Client: The target is the DUF4254 domain-containing protein from Nocardia: MTSTAFEQDSPLPTGMTILGAVLGWSEGEDLADPILAGAVELVEIARAEGLAGERLSAARAEQMRRIDTAVAEALPVPSIATPPHTETVAMSLARMASYAARLDDSHTATSLIMVWGPLFELAVALDGLLTDLAVGRRRVPLSIWWAGLGATAHTPEHP

The starting minibinder is: DEARKLAKLVIEALSGDSGVSEDVRQSIISAAEKIAMKLFSELENVDDKEEVKEILKIIYLLVKALRKASR

The predicted pose of the binder on its target:
């Protein structure tokens, strides 16, 4: 439980804050934020998949659902006329988590640099997306608002 | 090494610089951008994994501070 400060900039974390969280470079960040927590879990899932050589698709889908639920709860429902982005936030974070796991598997300076570049570019792009979502300049697919709402109410079984 | 030391000073200046003039602030932002590019280019000459990680973390902190200051 935390009181809201007047200086709070955004209901969403920045792409740079998420990058720090997935790399384990967070300093003073509130990792109780469900978006940040979900991103970290996606990295752990990606790491476990690499080590075990097996897919953890259900675990990944659950974390992606939790992330998108948190995004939907943090934002007002956007107008359909709001310019759309092609992916959900969770889809972007899953890709970021995959790069972060590959960075952990990078054992040479060269391989670290080759993975870092795409990861960093993704974080910068995500930073722009999250800013635009927070101010309503863009939206993500509307399904994240509808899926969350349907889960809390009985849903008719008719077409 | 010199770029890394300068980066840390610039990060500190960007993070707590609400008391400086706009001209000084813009100069610090411009310096931060140049330092970030310098550090990124120097990575090609570093063959130690842990040193690369240190430099990447400094670039991360610098760009994070730069983006916050530019918002």
């Amino acid at each position: 439980m935390t009181s809201t400060a007047f200086e709070q900039d955004s209901p969403l974390p920045t792409g740079m804050t998420i990058l720090g969280a997935v790399l384990g470079w967070s300093e003073g960040e509130d990792l109780a934020d469900p978006i940040l927590a979900g991103a970290v879990e996606l990295v752990e899932i990606a790491r476990a998949e690499g080590l075990a050589g097996e897919r953890l698709s259900a675990a990944r889908a659950e974390q992606m659902r939790r992330i998108d639920t948190a995004v939907a709860e943090a934002l007002p429902v956007p107008s359909i006329a709001t310019p759309p982005h092609t992916e959900t936030v969770a889809m972007s974070l899953a890709r970021m988590a995959s790069y972060a796991a590959r960075l952990d598997d990078s054992h040479t300076a060269t391989s670290l640099i080759m993975v870092w570049g795409p990861l960093f570019e993704l974080a910068v792009a995500l930073d722009g997306l999250l800013t635009d979502l927070a101010v309503g300049r863009r939206r993500v697919p509307l399904s994240i608002w509808w899926a969350g709402l349907g889960a809390t109410a009985h849903t008719p079984e008719h077409p | 090494d010199e770029a890394r030391k300068l980066a840390k000073l610039v990060i500190e200046a960007l993070s707590g610089d609400s008391g400086v003039s706009e001209d000084v602030r813009q100069s610090i932002i411009s310096a931060a951008e140049k330092i970030a590019m310098k550090l990124f280019s120097e990575l090609e000459n570093v063959d130690d994994k842990e040193e690369v990680k240190e430099i990447l973390k400094i670039i991360y902190l610098l760009v994070k501070a730069l983006r916050k200051a530019s918002r």

Consultant: The structures and binding outcomes here are all computed, with no affinity measurements behind them.

Client: Does the candidate with p.Phe40Lys, p.Lys49Leu and p.Leu56Met bind more tightly than the starting design?

Consultant: Yes, it is predicted to, and it becomes the incumbent. Leu49 trades a hydrogen bond to the target's Ser106 backbone for packing against His107, Thr108 and Leu112. Met56 keeps target Trp116 and adds Leu112, while position 40 loses a faint touch on Trp116. Better nonpolar coverage may outweigh losing the binder's Lys57 salt bridge to target Glu27, but no edit can claim the credit alone.

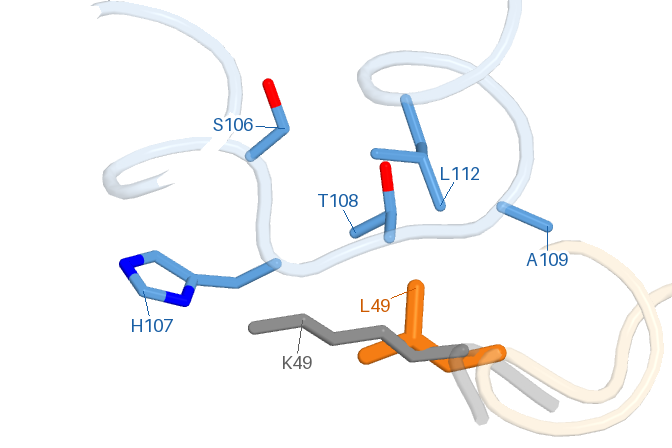
Here p.Lys49Leu appears near target Ser106, His107, Thr108 and Leu112, with the old side chain gray, the new one orange and target residues blue. Dashes in these pictures mark polar contacts in a single prediction; the discussion ignores those that don't recur across predictions.

Client: Would dropping the candidate with p.Asp47Ile, p.Lys64Tyr and p.Arg71Ser mean missing a better binder?

Consultant: No, predicted binding declines sharply, and no reliable placement emerges. In the incumbent, Asp47 grazes target Ala109, Lys64 rests on Met16, and Arg71 pairs with Asp127. Removing two positive charges may hurt near an acidic surface, but the new contacts are unknown.

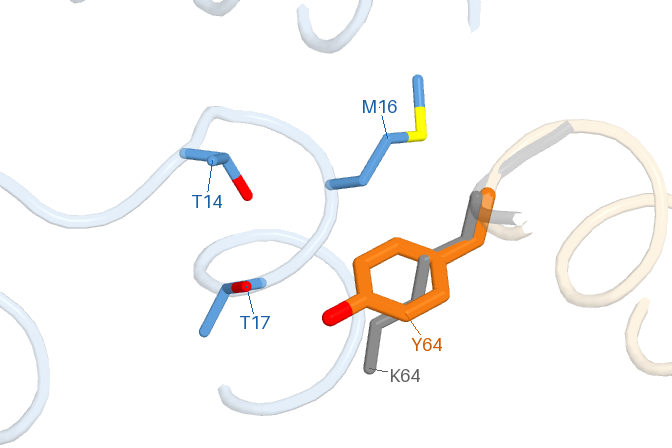
This shows p.Lys64Tyr with target Thr14, Met16 and Thr17.

Client: True or false: p.Leu43Val, p.Ile59Asn and p.Lys64Tyr together change binding very little.

Consultant: False; modelled binding deteriorates. Ile59 lies against target Trp116 and Phe120, whereas polar Asn59 keeps only Phe120, plausibly a poorer match for aromatic rings. Positions 43 and 64 keep their partners. The binder's Arg71 loses its salt bridge to target Asp127, though Lys40 gains one to Glu121.

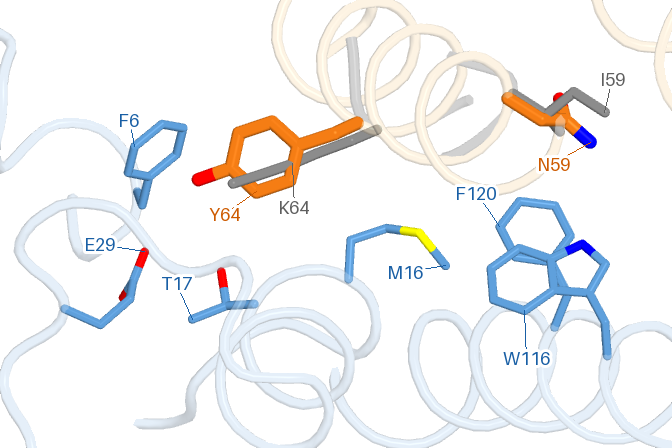
The edits p.Lys64Tyr and p.Ile59Asn appear with target Met16, Trp116 and Phe120.

Client: Do p.Ile59Val, p.Lys64Leu and p.Arg67Glu weaken or strengthen the grip?

Consultant: They greatly weaken the predicted grip, leaving no trustworthy pose. The binder's Arg67 forms a salt bridge with target Asp127, so glutamate could turn attraction into repulsion. The other edits disturb residues that cover target Trp116, Phe120 and Met16, and may share the blame.

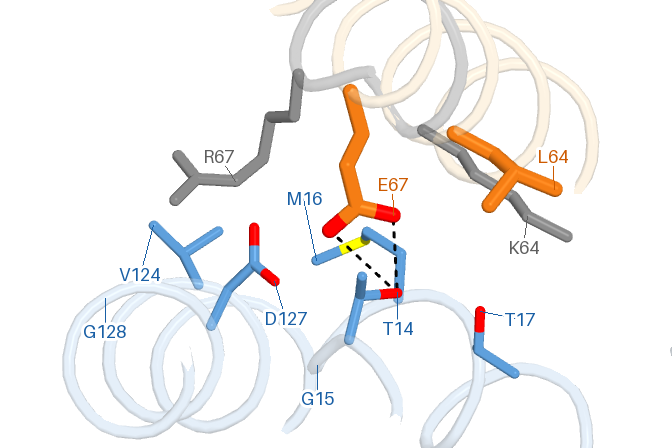
Target Met16, Val124 and Asp127 accompany p.Arg67Glu and p.Lys64Leu.

Client: Should I expect p.Lys40Phe, p.Lys53Pro and p.Lys57Phe to leave binding intact, or change it?

Consultant: Expect a large change for the worse, with no dependable docking. Lys40 has no lasting contact, but Lys53 lies against target Leu112 and Lys57 against Trp25. Proline lacks the backbone NH that a helix needs, so I suspect it distorts the binder's third helix, the main binding surface.

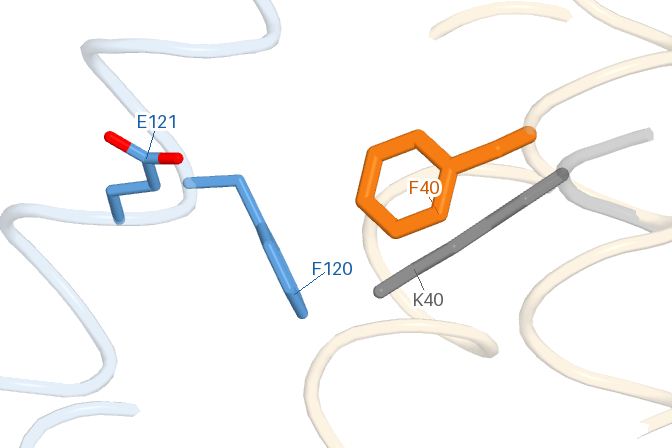
This view places p.Lys40Phe beside target Phe120 and Glu121.

Client: With p.Lys57Asn, p.Tyr60Trp and p.Val63Ile, does the binder become less sticky?

Consultant: Yes, far less in the prediction, and its position is uncertain. The incumbent's Tyr60 hydrogen-bonds to the target's Met16 backbone and nestles against Met16, Leu19, Gly20 and Trp25. On either side, the binder's Lys57 meets target Trp25 and Val63 meets Phe120. Reshaping all three may spoil the fit, but the culprit is unclear.

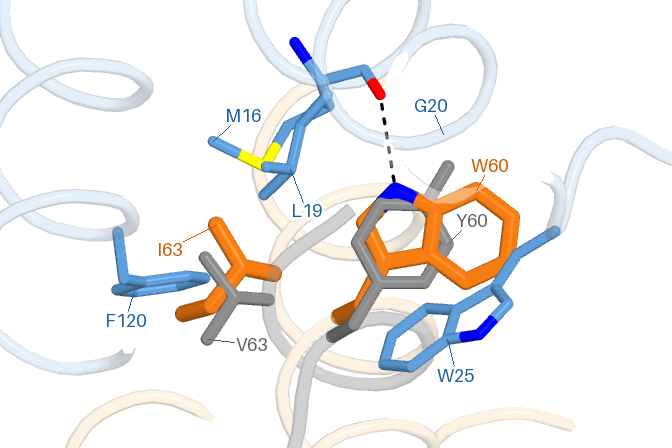
Here p.Tyr60Trp and p.Val63Ile appear with target Met16, Trp25 and Phe120.

Client: Does p.Val52Ala bind more tightly than the incumbent?

Consultant: Yes, more tightly as modelled, so it is carried forward. Val52 presses on target Ala109, Leu112 and Ile113, while Ala52 only brushes the first two. The binder's Lys53 leaves target Leu112, but Met56 now reaches Leu103. The smaller side chain may let the helix settle more comfortably.

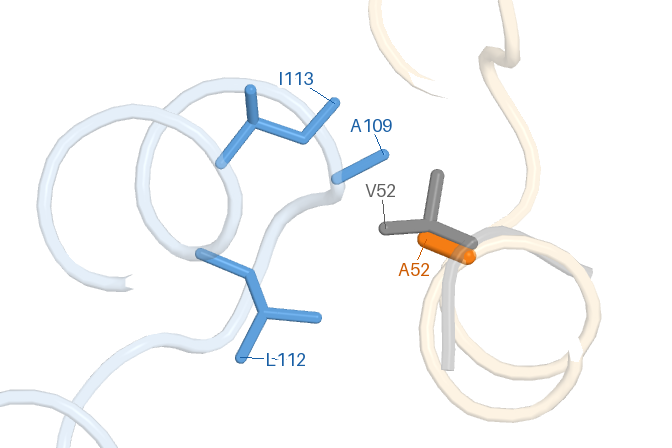
Target Ala109, Leu112 and Ile113 are drawn with p.Val52Ala.

Client: Would skipping p.Ser15Arg with p.Glu44Asn and p.Lys64Tyr cost me a better binder?

Consultant: No, computed binding declines. Position 15 makes no lasting contact either way, and Asn44 gains only a graze on target Ile113. Tyr64 rests on target Met16 as lysine does, but lacks its charge, and the binder's Arg71 again loses its bridge to Asp127. The recurring tyrosine is a suspect.

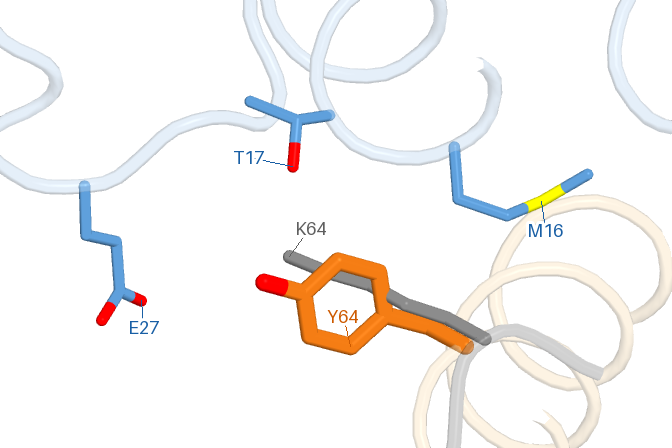
This shows p.Lys64Tyr near target Met16, Thr17 and Glu27.

Client: True or false: p.Val46Ser, p.Tyr60Trp and p.Lys64Tyr make little difference.

Consultant: False; predicted binding deteriorates badly. Ser46 skims target Ala109 and Ile113 just as valine does. Trp60 keeps the hydrogen bond to target Met16 but stops packing against that residue, which the binder's Val63 now touches alongside Tyr64. The Arg71 bridge to target Asp127 disappears. These modest shifts don't explain so large a drop.

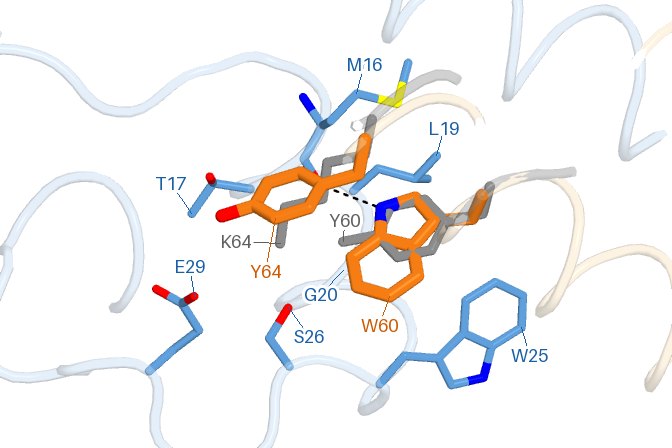
The edits p.Tyr60Trp and p.Lys64Tyr appear with target Met16, Leu19 and Trp25.

Client: Does p.Tyr60Trp alone weaken or strengthen the grip?

Consultant: Neither, the modelled grip is essentially unchanged, and the incumbent stays. Tryptophan gives up packing on target Met16 but retains Leu19, Gly20 and Trp25. Its ring NH can donate a hydrogen bond as tyrosine's hydroxyl does, and the bond to the Met16 backbone survives. The earlier losses with Trp60 therefore probably involve its companion edits.

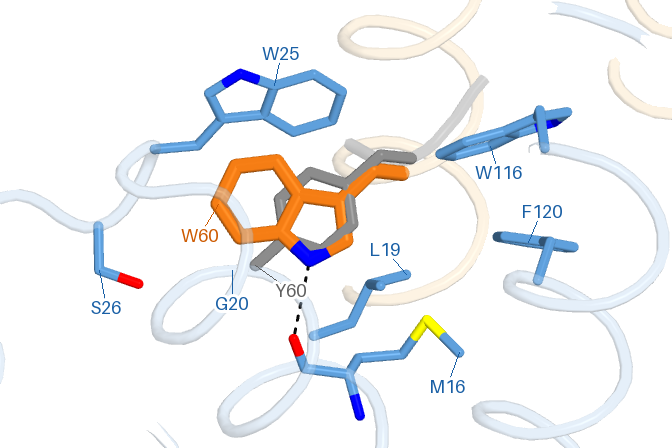
Here p.Tyr60Trp appears with target Met16, Leu19, Gly20 and Trp25.

Client: Should I expect p.Asn45Lys, p.Tyr60Trp and p.Lys64Tyr to preserve binding or alter it?

Consultant: Expect it to worsen. Position 45 stays clear of the target, and Trp60 behaves as it does alone. Tyr64 adds target Thr17 to its Met16 contact, while the binder's Arg71 loses Asp127. Suspicion again falls on replacing Lys64, although that edit is not isolated.

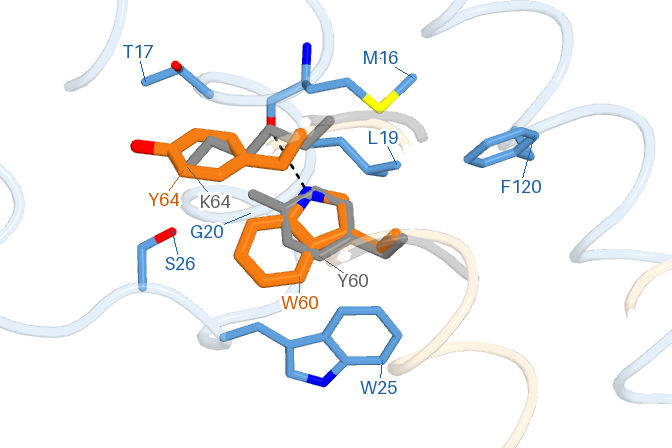
Target Met16, Thr17 and Trp25 are shown with p.Tyr60Trp and p.Lys64Tyr.

Client: Do p.Leu49Met, p.Lys64Arg and p.Arg67Tyr make the binder less sticky?

Consultant: Yes, it is predicted to be less sticky. Met49 keeps target His107 and Thr108 but exchanges Leu112 for Ala109. Arg64 preserves both the charge and the contact with target Met16. Tyr67 lies against target Met16 and Asp127 but cannot form arginine's salt bridge. Any of these edits could contribute.

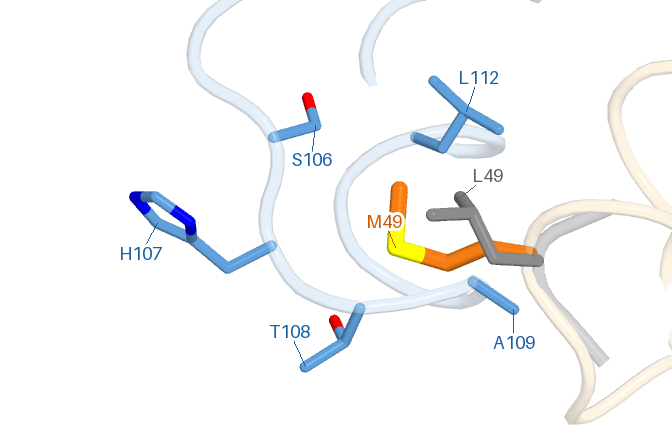
This view shows p.Leu49Met with target His107, Thr108, Ala109 and Leu112.

Client: Does p.Arg67Phe bind more tightly than the incumbent?

Consultant: No, about as tightly in the prediction, so it is not kept. The salt bridge to target Asp127 goes, but the ring packs against Met16, Val124 and Asp127, and the binder's Leu43 reaches target Trp116. Added packing seems to compensate, so losing that bridge probably doesn't explain the previous candidate by itself.

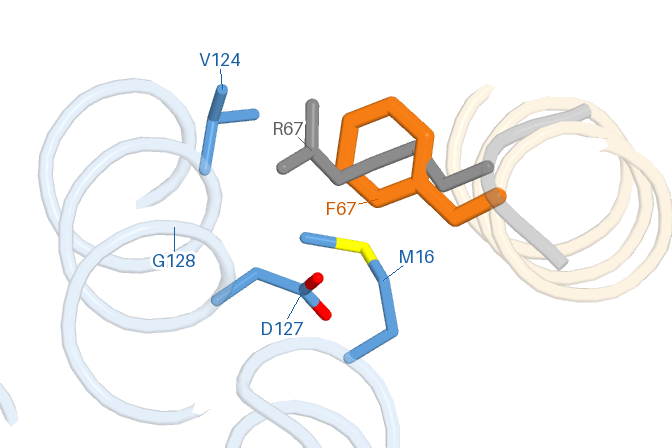
Target Met16, Val124 and Asp127 accompany p.Arg67Phe.

Client: If I set aside p.Ser15Arg with p.Tyr60Trp and p.Val63Asn, do I miss a better binder?

Consultant: Yes, keep it; it is predicted to bind better and becomes the incumbent. Arg15, on the first helix, now forms a salt bridge with target Glu27. Trp60 keeps all of tyrosine's contacts and adds target Ser26, and Asn63 touches Met16 as well as Phe120. The binder's Leu43 and Ile59 gain target Trp116, and Leu61 gains Glu27.

Trp60 alone is neutral and Arg15 makes no contact in an earlier candidate, so the benefit may depend on the combination. The Arg71 bridge to target Asp127 is lost here too, which suggests it is dispensable.

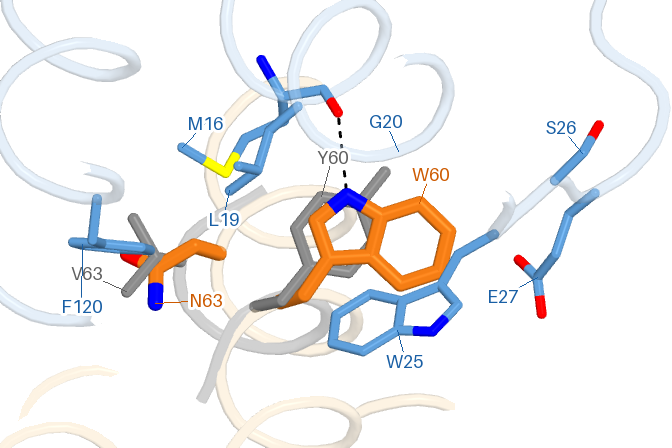
Here p.Tyr60Trp and p.Val63Asn appear with target Met16, Trp25, Ser26 and Phe120.

Client: True or false: p.Ala52Gly, p.Leu61Ile and p.Arg67Lys hardly affect binding.

Consultant: False; computed binding deteriorates steeply. Gly52 retains just a graze on target Leu112, and glycine may loosen the helix. Ile61 loses target Glu27. Lys67 still pairs with target Asp127 but lacks arginine's packing on Thr14 and hydrogen bond to Thr131. The binder's Lys64 also loses a bridge to Glu27, so the damage appears widespread.

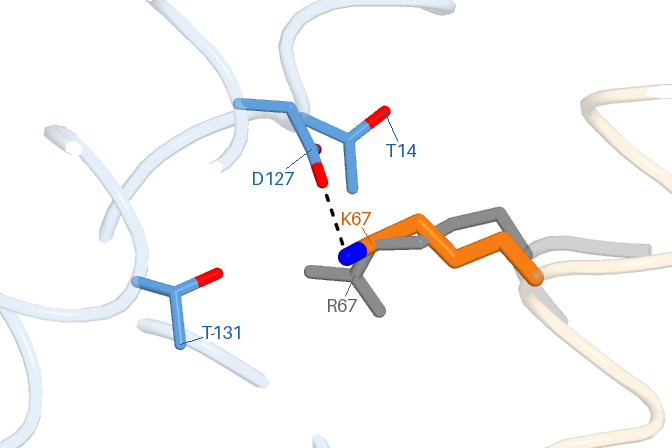
This shows p.Arg67Lys with target Thr14, Asp127 and Thr131.

Client: Does p.Lys57Arg loosen or tighten the grip?

Consultant: Neither; the predicted grip is much the same, and the incumbent stands. Arg57 stays on target Trp25 and adds a salt bridge to Glu27, whose packing partner shifts from the binder's Leu61 to Trp60. With Arg15 and Lys64 already pairing with that glutamate in the incumbent, another positive partner may add little.

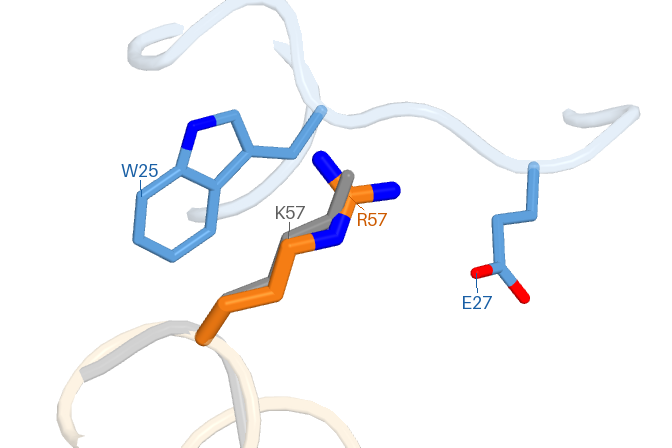
Target Trp25 and Glu27 are drawn with p.Lys57Arg.

Client: Should I expect p.Leu43Phe, p.Asp47His and p.Leu49Val to leave binding intact, or change it?

Consultant: Expect it to remain intact, with no reason to adopt them. Phe43 covers target Ile113 and Trp116 as leucine does, and His47, like aspartate, only brushes Ala109. The shorter Val49 keeps target Thr108 but loses His107 and Leu112. Either this edge is forgiving or the edits offset each other.

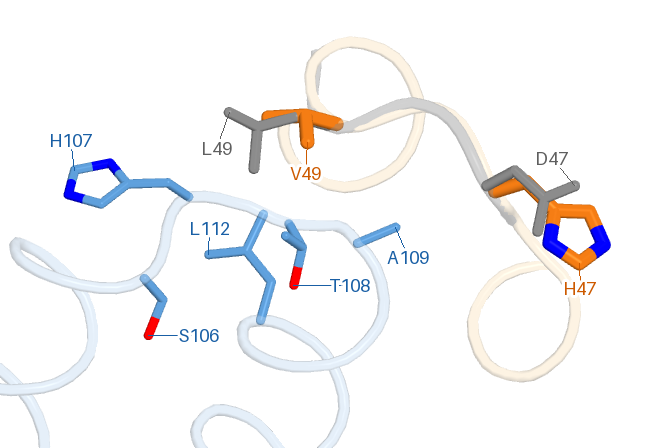
The edits p.Leu49Val and p.Asp47His appear with target His107, Thr108, Ala109 and Leu112.

Client: Which design is best overall?

Consultant: The one carrying p.Ser15Arg, p.Phe40Lys, p.Lys49Leu, p.Val52Ala, p.Leu56Met, p.Tyr60Trp and p.Val63Asn. It is predicted to bind far better than the start, with a confidently modelled interface. Its sequence is: DEARKLAKLVIEALRGDSGVSEDVRQSIISAAEKIAMKLKSELENVDDLEEAKEIMKIIWLLNKALRKASR

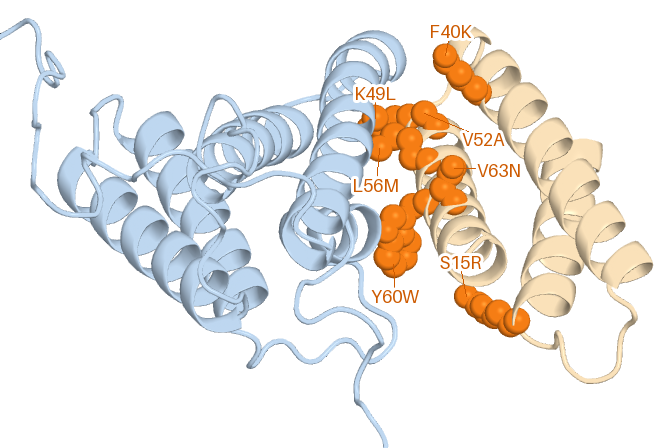
The whole final complex shows the target in pale blue, the binder in pale orange and side chains that differ from the start as orange spheres.

Client: What does this target want from a binder?

Consultant: The predictions favor a third helix with nonpolar side chains at 49, 56 and 59, helped by Leu43, covering the target's Leu112, Ile113, Trp116 and Phe120. Alanine beats valine at binder position 52. Position 60 suits an aromatic that can hydrogen-bond to the target's Met16 backbone, with Asn63 beside it in the best combination.

They also favor Arg15 and Lys64 facing the target's acidic loop at Glu27 and Glu29, with Leu61 alongside and lysine or arginine at 57 against target Trp25. At binder position 67, arginine suits target Asp127, though phenylalanine does about as well where compared.

They disfavor candidates with proline at 53, glycine at 52, asparagine at 59, glutamate at 67 or any replacement tried for Lys64. Those edits all come with others, so each warning is an inference.